A tyrosine offers its broad aromatic ring from a helix of the target, a SKP1-like protein, at a site that mixes hydrophobic side chains with charged ones. The binder is a helical miniprotein of 87 residues.

Target sequence: MMSTSSSSKKIVLKRRDGETFEIDEITALESQTIKFMIEDECADNVIPVPFTSSTISKIIEYCKKHAELSNKDDNDDDKAVEDLKSFDTEFVKLDIDIIQDILLAANFLNIKKLIDLMYQSIADRLKGKTPEEIREILNIKNDLSPEEEEEARKENAWDFK

Starting binder: EDKKLEKMVDEFKKQGREAIDEALDSEDSDDDDDDKSEKVMKALVKALFKFRQQFRQSGNDDEEAKKLFQKFLLYIIEVIADFIKKQ

Here is the predicted structure of the unmutated complex.
Amino acid sequence: MMSTSSSSKKIVLKRRDGETFEIDEITALESQTIKFMIEDECADNVIPVPFTSSTISKIIEYCKKHAELSNKDDNDDDKAVEDLKSFDTEFVKLDIDIIQDILLAANFLNIKKLIDLMYQSIADRLKGKTPEEIREILNIKNDLSPEEEEEARKENAWDFK
Amino acid sequence: EDKKLEKMVDEFKKQGREAIDEALDSEDSDDDDDDKSEKVMKALVKALFKFRQQFRQSGNDDEEAKKLFQKFLLYIIEVIADFIKKQ
Repeated sequence: MMSTSSSSKKIVLKRRDGETFEIDEITALESQTIKFMIEDECADNVIPVPFTSSTISKIIEYCKKHAELSNKDDNDDDKAVEDLKSFDTEFVKLDIDIIQDILLAANFLNIKKLIDLMYQSIADRLKGKTPEEIREILNIKNDLSPEEEEEARKENAWDFK
Repeated sequence: EDKKLEKMVDEFKKQGREAIDEALDSEDSDDDDDDKSEKVMKALVKALFKFRQQFRQSGNDDEEAKKLFQKFLLYIIEVIADFIKKQ
């Protein structure tokens, strides 16, 4: 018999570098895009995820952890919830350009919880910061002269009045 | 070419204003001012990161386009900083 049990189902992904790898179906369900493909019986083929291996590895790390803990029985307890919160807290300690790359991949895969976590972590970093500090946090090089900056501020201010 | 620049600026202002308005209109789920402030902040950050990605992808050998994206990012950063100050 050629069919395998439904509990052992694997989803095959192909990274930008052409390498394929497998993930468990429960992990893949964190992606709404892959979930729809599974529901439409279109997930039996290799699914291209055209991102670097480092970006994909971070995405899979997130999806595995959330799949493991979000499907647990309530009686498995408050510790699972605490572990997930602790995981998220450590997961977001990333360079801002890595967060940008994760956001691109998460949007491609439509992983809404991860997208929200990434934006929330950025918002938290920016609290209490001046425009200059925000630019530094975001790695945005300022090539504008002081005169160009002042001109841009005047344009922005009158546009919002 | 200058009209293309104006159109990009106008579209950004429209998207940013709509995102802020949407965040402020979602009052039925939370009445807590802190939660509304967090929603607006995330909407602003989302807009910022869309343009940040466009800046990363733009041809940096075009000085005029580079300065255009830097001005857009400055605009968004100033909006965010102003929102933070009002908290």

Every structure and outcome here is computed, with the predicted interface as the basis for comparison, and none is measured. Each mutant is compared with the baseline, the best design so far. Residues numbered up to 87 here are the binder's, and higher numbers, such as that tyrosine, Tyr119, are the target's.

## Mutant 1

Is R56Y+Q70K+I77F positive, negative or neutral for predicted affinity? Strongly negative, most likely. In the baseline, Arg56 forms salt bridges with the target's Asp97 and Asp101, Gln70 hydrogen-bonds to the loop at Lys141 and Asp143, and Ile77 nestles against Pro131, Ile134 and Arg135. The mutant cannot be placed reliably. Lost charge pairing or crowding by phenylalanine could be responsible.

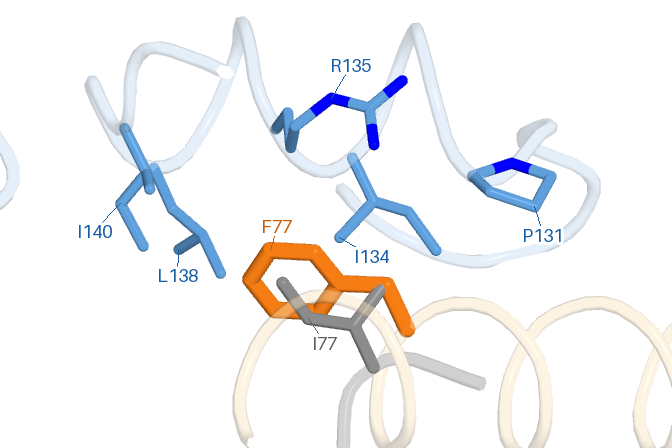
I77F near the target's Pro131, Ile134 and Arg135, with the old side chain gray, the new one orange and target residues blue. Dashes in these pictures mark polar contacts in a single prediction; only those that persist from model to model count as bonds in the text.

## Mutant 2

If the baseline acquires V45T+L48S+F49V, which way does modelled binding move? Sharply downward. On the binder's second helix, Val45 meets the target's Ile122 and Ala123, Leu48 meets Leu138, and Phe49 lies among Leu103, Tyr119, Ile122 and their neighbours. No dependable arrangement emerges for the mutant, plausibly because smaller or more polar side chains cover this oily patch poorly.

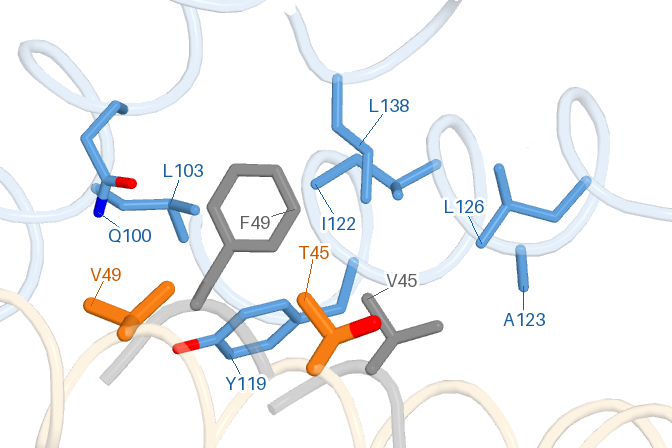
F49V+V45T, laid onto the earlier design's pose, beside the target's Leu103, Tyr119 and Ile122.

## Mutant 3

Is E11D+Q53R+K66D predicted to strengthen or weaken binding? To weaken it greatly. Glu11 has no lasting partner, Gln53 rests on the target's Gln100 and Leu104, and Lys66 pairs with Asp143. Aspartate at 66 could turn that attraction into repulsion, though the mutant's position is too uncertain to tell.

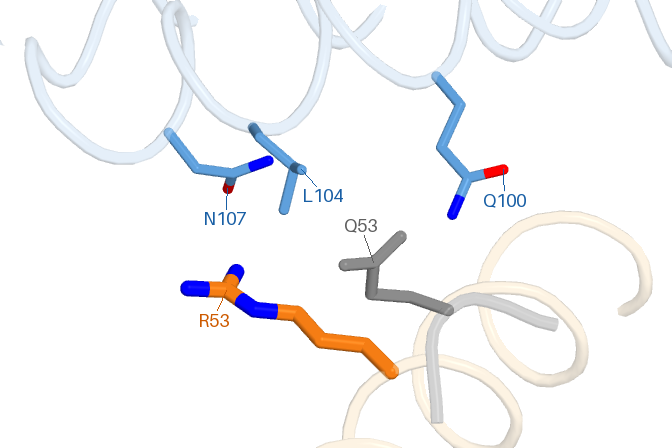
Q53R beside the target's Gln100, Leu104 and Asn107.

## Mutant 4

Is the binder improved by K13R+R52V+Y75F? It appears not; predicted binding worsens. Arg52 pairs with the target's Asp97 and hydrogen-bonds to Gln100 and the Leu138 backbone. Short, nonpolar valine loses all of this, a likely cost. Phe75 keeps the tyrosine's contact with Asn156 but loses Phe160, while position 13 has no regular partner before or after.

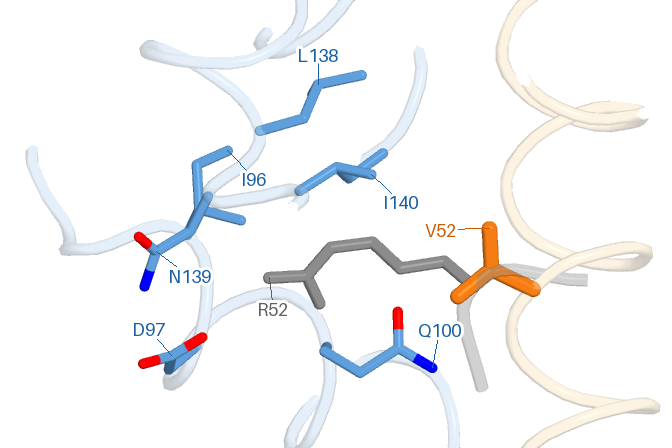
R52V near the target's Asp97, Gln100 and Leu138.

## Mutant 5

What does E38Y+L73W+I84Y mean for binding? A large predicted reduction. Tyr38 preserves the hydrogen bond to the target's Gln120, Trp73 stays on Ile140, and Tyr84 trades contact with Gly128 for a bond to the Ala123 backbone. These contacts hardly explain the drop. The added bulk may shift the binder, since Met41 leaves Leu126 and Arg56 leaves Asp97.

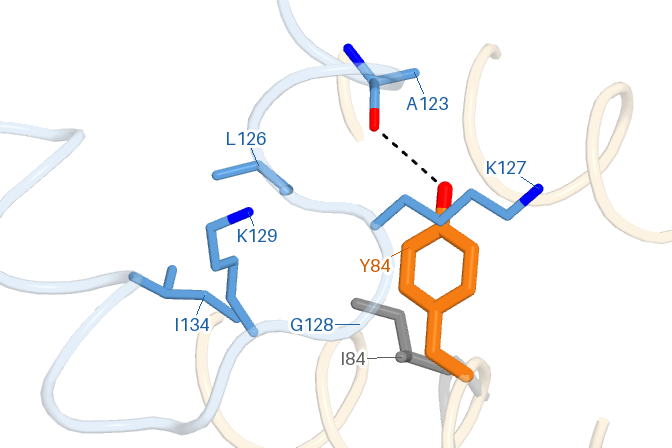
I84Y beside the target's Ala123, Leu126 and Lys127.

## Mutant 6

Does L48N+F49Q+L73A+A81P count as positive, negative or neutral for computed affinity? Heavily negative. Leu48 and Phe49 lie on the target's hydrophobic patch, Leu73 on Ile140, and Ala81 on Pro131. The mutant has no trustworthy docked position. Amides are costly to bury, alanine has little reach, and proline can distort a helix, so several causes are possible.

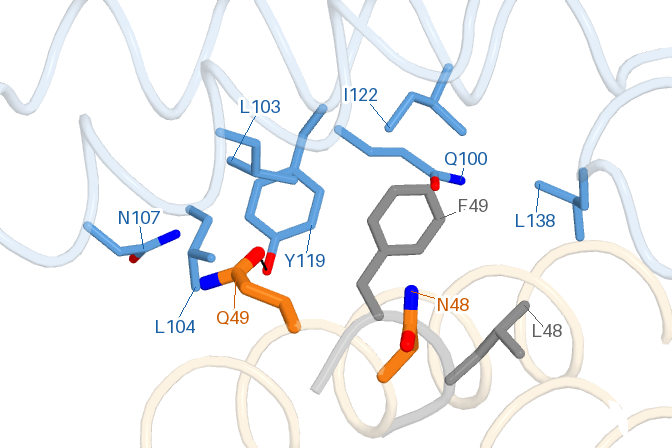
F49Q+L48N near the target's Leu103, Tyr119 and Leu138.

## Mutant 7

Suppose the baseline gains K13R+E38N+E78D: where does predicted binding go? Upward, most likely. Arg13 now grazes the target's Trp158 and Asp159, and Asn38 keeps the hydrogen bond to Gln120 without glutamate's charge. Asp78 retains the salt bridge to Arg153 while exchanging Pro131 for Phe160. Shorter polar side chains seem sufficient at 38 and 78, but no swap can take sole credit. All three enter the baseline.

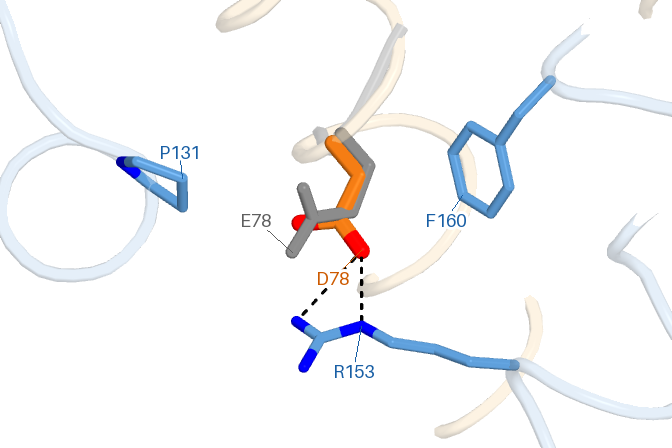
E78D with the target's Pro131, Arg153 and Phe160.

## Mutant 8

Is L5D+L48A+R56K+D78S expected to strengthen or weaken binding? To weaken it. Lys56 keeps the target's Asp97 but loses arginine's hold on Asp101 and Gln100, and neutral Ser78 gives up the salt bridge to Arg153. Ala48 scarcely reaches Leu138, and position 5 loses a faint contact with Glu155. Reduced charge pairing and thinner packing may both contribute.

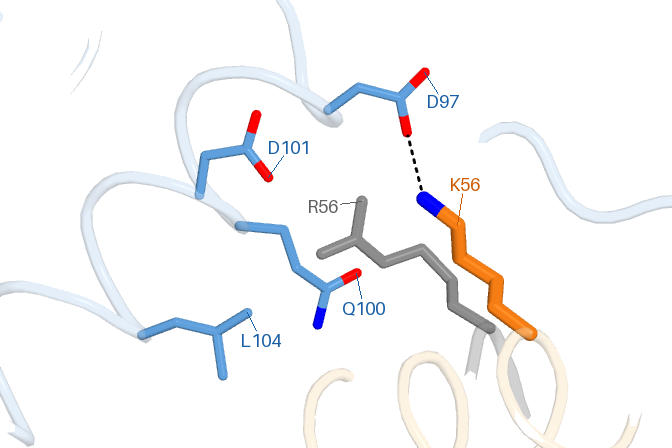
R56K near the target's Asp97, Gln100 and Asp101.

## Mutant 9

Does E1S+M41V+Q53R+I84A improve the binder? It appears so; predicted binding rises. Where Ile84 leans on the target's Leu126 and Gly128, Ala84 makes a backbone-to-backbone hydrogen bond with Gly128, perhaps because a small side chain allows a closer approach. Val41 keeps Ala123 but leaves Leu126, Arg53 keeps Leu104 but leaves Gln100, and position 1 remains unengaged.

On the binder's first helix, Arg13 gains a hydrogen bond to Asn156 and Arg17 settles on Phe160. All four swaps are carried forward. Q53R also appears in mutant 3, a reminder that a group's outcome does not judge each member.

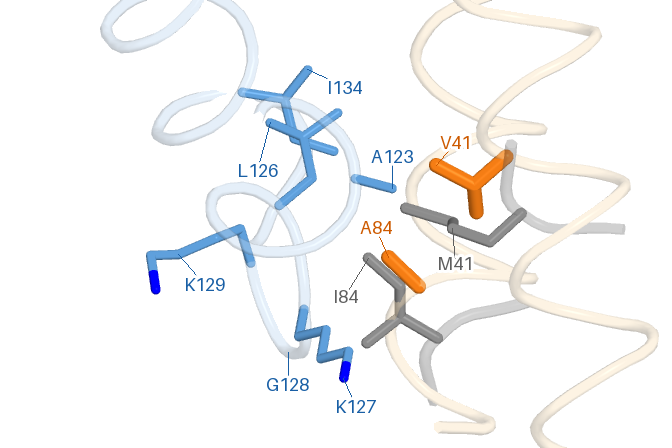
I84A+M41V beside the target's Ala123, Leu126 and Gly128.

## Mutant 10

What is the consequence of M8I+K39E+V45T? Greatly reduced binding is predicted. Met8 and Lys39 have no persistent partners, whereas Val45 sits against the target's Tyr119 and Ile122. Threonine is similar in shape but would bring a hydroxyl into that nonpolar contact. As with mutant 2, no convincing complex results, which makes V45T a suspect without isolating it.

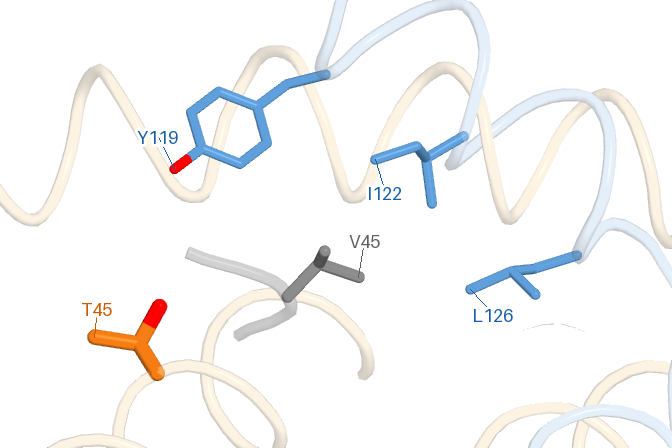
V45T, laid onto the earlier design's pose, near the target's Tyr119, Ile122 and Leu126.

## Mutant 11

Is the modelled effect of F49D+R52Q+Q70E+I80Y on affinity positive, negative or nil? Very negative. Asp49 hydrogen-bonds to the target's Asn107 and Tyr119 but loses phenylalanine's packing against Ile122 and Leu138. Gln52 drops the bonds to Gln100 and Asn139, and Glu70, though still bonded to the Asp143 backbone, brings like charges together. Tyr80 adds bonds to the Leu126 and Gly128 backbones, which apparently cannot offset these costs.

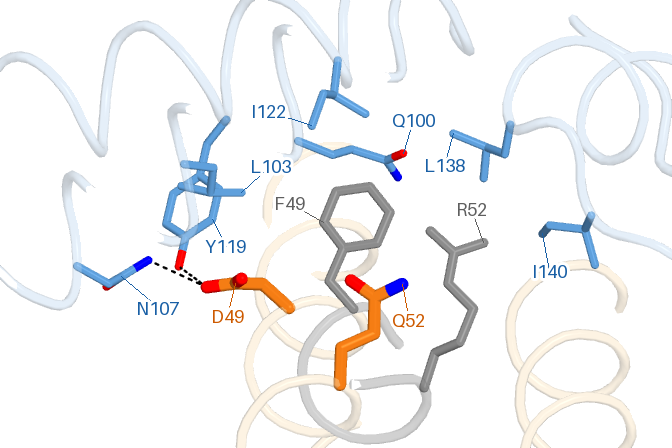
F49D+R52Q among the target's Gln100, Asn107, Tyr119 and Ile122.

## Mutant 12

With K42F+K46Y+A84L+K86Y added, which direction does computed binding take? Steeply downward. Phe42 stays on the target's Tyr119 and reaches Ile115, but lacks lysine's hydrogen bond to Gln120. Tyr46 moves from Tyr119 to Leu103, Leu104 and Asn107. Leu84 touches Leu126 and Lys127 in place of the Gly128 backbone bond, and position 86 stays unpartnered. Asn38 also loses Gln120, suggesting that the new packing displaces useful contacts.

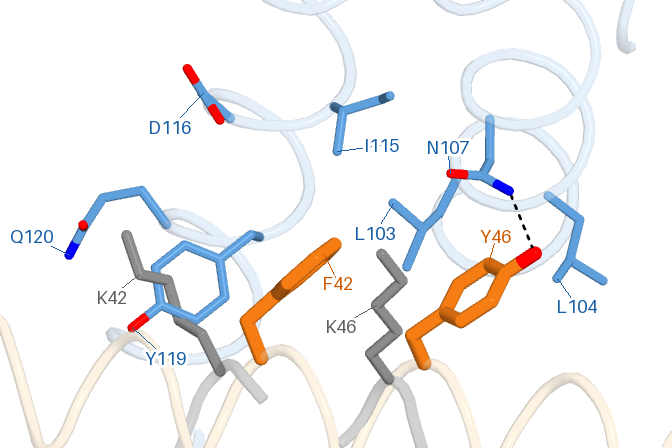
K42F+K46Y near the target's Asn107, Ile115, Tyr119 and Gln120.

## Mutant 13

Is stronger or weaker binding predicted for R17Y+R53Y+K67H+I77W? Far weaker. In the baseline, Arg17 rests on the target's Phe160, Arg53 rests on Leu104, and Lys67 pairs with Glu148. Ile77 fits among Pro131, Ile134, Arg135 and Ile140. The mutant's placement is unresolved, as in mutant 1, so an aromatic ring at 77 may be too large, although other swaps accompany it both times.

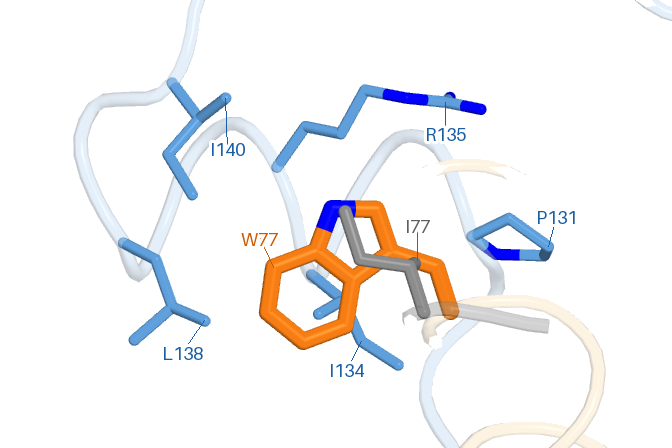
I77W beside the target's Pro131, Ile134, Arg135 and Ile140.

## Mutant 14

Is the binder better with R13Q+R17Q+Y75R+K85R? It appears not; predicted binding stays about the same. Gln13 loses the hydrogen bond to the target's Asn156, while Gln17 gains one to Trp158 and keeps Phe160. Arg75 retains Asn156 but leaves Trp158, and position 85 still only skims the surface. Gains and losses seem to balance, and the baseline stands.

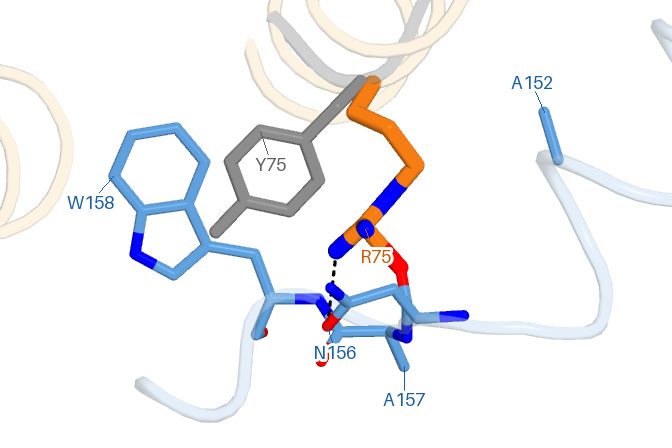
Y75R near the target's Ala152, Asn156 and Trp158.

## Mutant 15

How does binding respond to K42V+R52F+L73Y+D78L? It is predicted to fall. Val42 touches the target's Gln120 without lysine's hydrogen bond, and Phe52 loses the bonds to Gln100 and Asn139. Leu78 lies against Pro131 and Arg153 but cannot form a salt bridge. Tyr73 meets Ile140 more fully, yet that packing seems a poor exchange for the polar links.

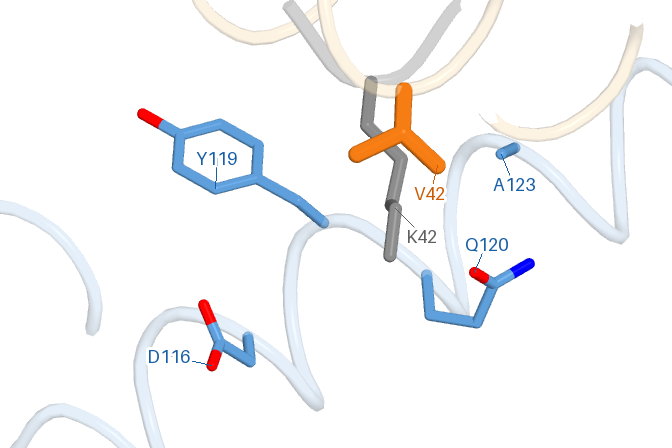
K42V beside the target's Tyr119 and Gln120.

## Mutant 16

Would D21E+K46I+R52K+F83L be positive, negative or neutral for expected affinity? Severely negative. Ile46 shifts from the target's Tyr119 to Leu103, Leu83 loses Trp158, and Glu21 loses a marginal contact with Phe160. Lys52 still bonds to Gln100 and the backbone, now at Leu138. Asn38 and Lys42 both lose their bonds to Gln120, hinting that the second helix has slipped.

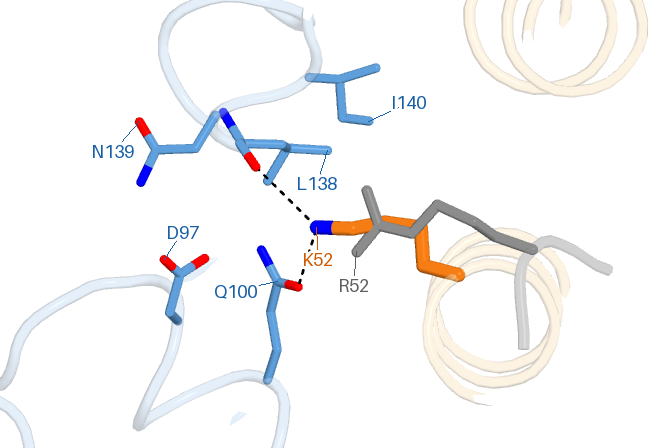
R52K near the target's Gln100, Leu138 and Asn139.

## Mutant 17

If the baseline takes on N38K+K46V+R52F+I77V, where does predicted binding head? A long way down. Lys38 exchanges the hydrogen bond to the target's Gln120 for a salt bridge with Asp124, and Val46 stays on Tyr119. Phe52 abandons arginine's hydrogen bonds and lies on Ile140, which Val77 and Leu48 no longer reach. The new salt bridge apparently cannot make up for these changes.

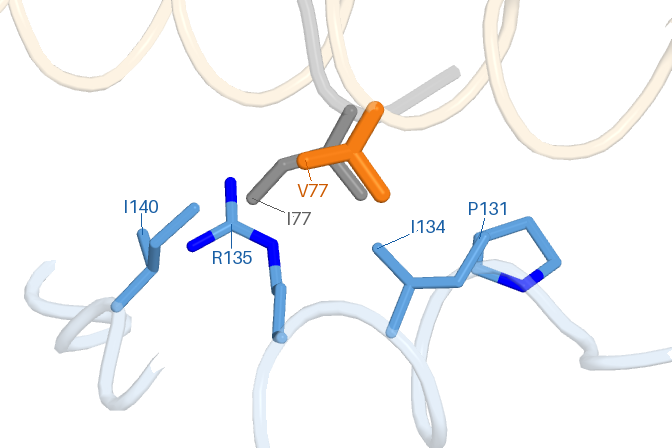
I77V among the target's Pro131, Ile134, Arg135 and Ile140.

## What the target asks of a binder

The best design overall is mutant 9, which differs from the start by E1S+K13R+E38N+M41V+Q53R+E78D+I84A. It is predicted to bind better than the starting design, and its interface is modelled with confidence.

Final binder: SDKKLEKMVDEFRKQGREAIDEALDSEDSDDDDDDKSNKVVKALVKALFKFRRQFRQSGNDDEEAKKLFQKFLLYIIDVIADFAKKQ

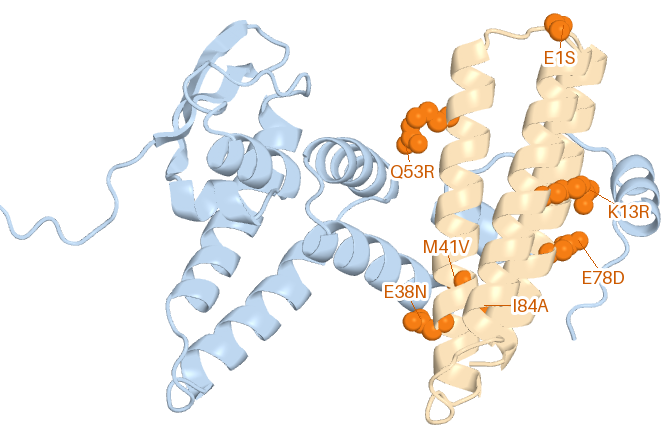
The whole final complex, with the target pale blue, the binder pale orange and side chains that differ from the start as orange spheres.

Because the swaps come in groups, preferences at single positions are inferences. The predictions favor a hydrophobic centre: the binder's Val45 and Phe49 against the target's Tyr119 and Ile122, Leu48 against Ile140, and Ile77 beside Pro131 and Ile134.

Around that centre they favor matched polar groups. Asn38 and Lys42 bond to the target's Gln120, Arg52 spans Gln100 and the backbone at Asn139, and neutral Gln70 meets Asp143. Lys67 complements Glu148, and an acid at 78 complements Arg153. Small alanine suits position 84 beside Gly128, while positions 13, 17 and 75, facing the target's tail, appear to accept other polar side chains.

The predictions disfavor polar or smaller residues in the hydrophobic centre, aromatic bulk at 77 and 84, replacement of Arg52 or Lys46, and acids facing the target's Asp143. New contacts seldom appear to pay when they displace the central packing or the polar links around it.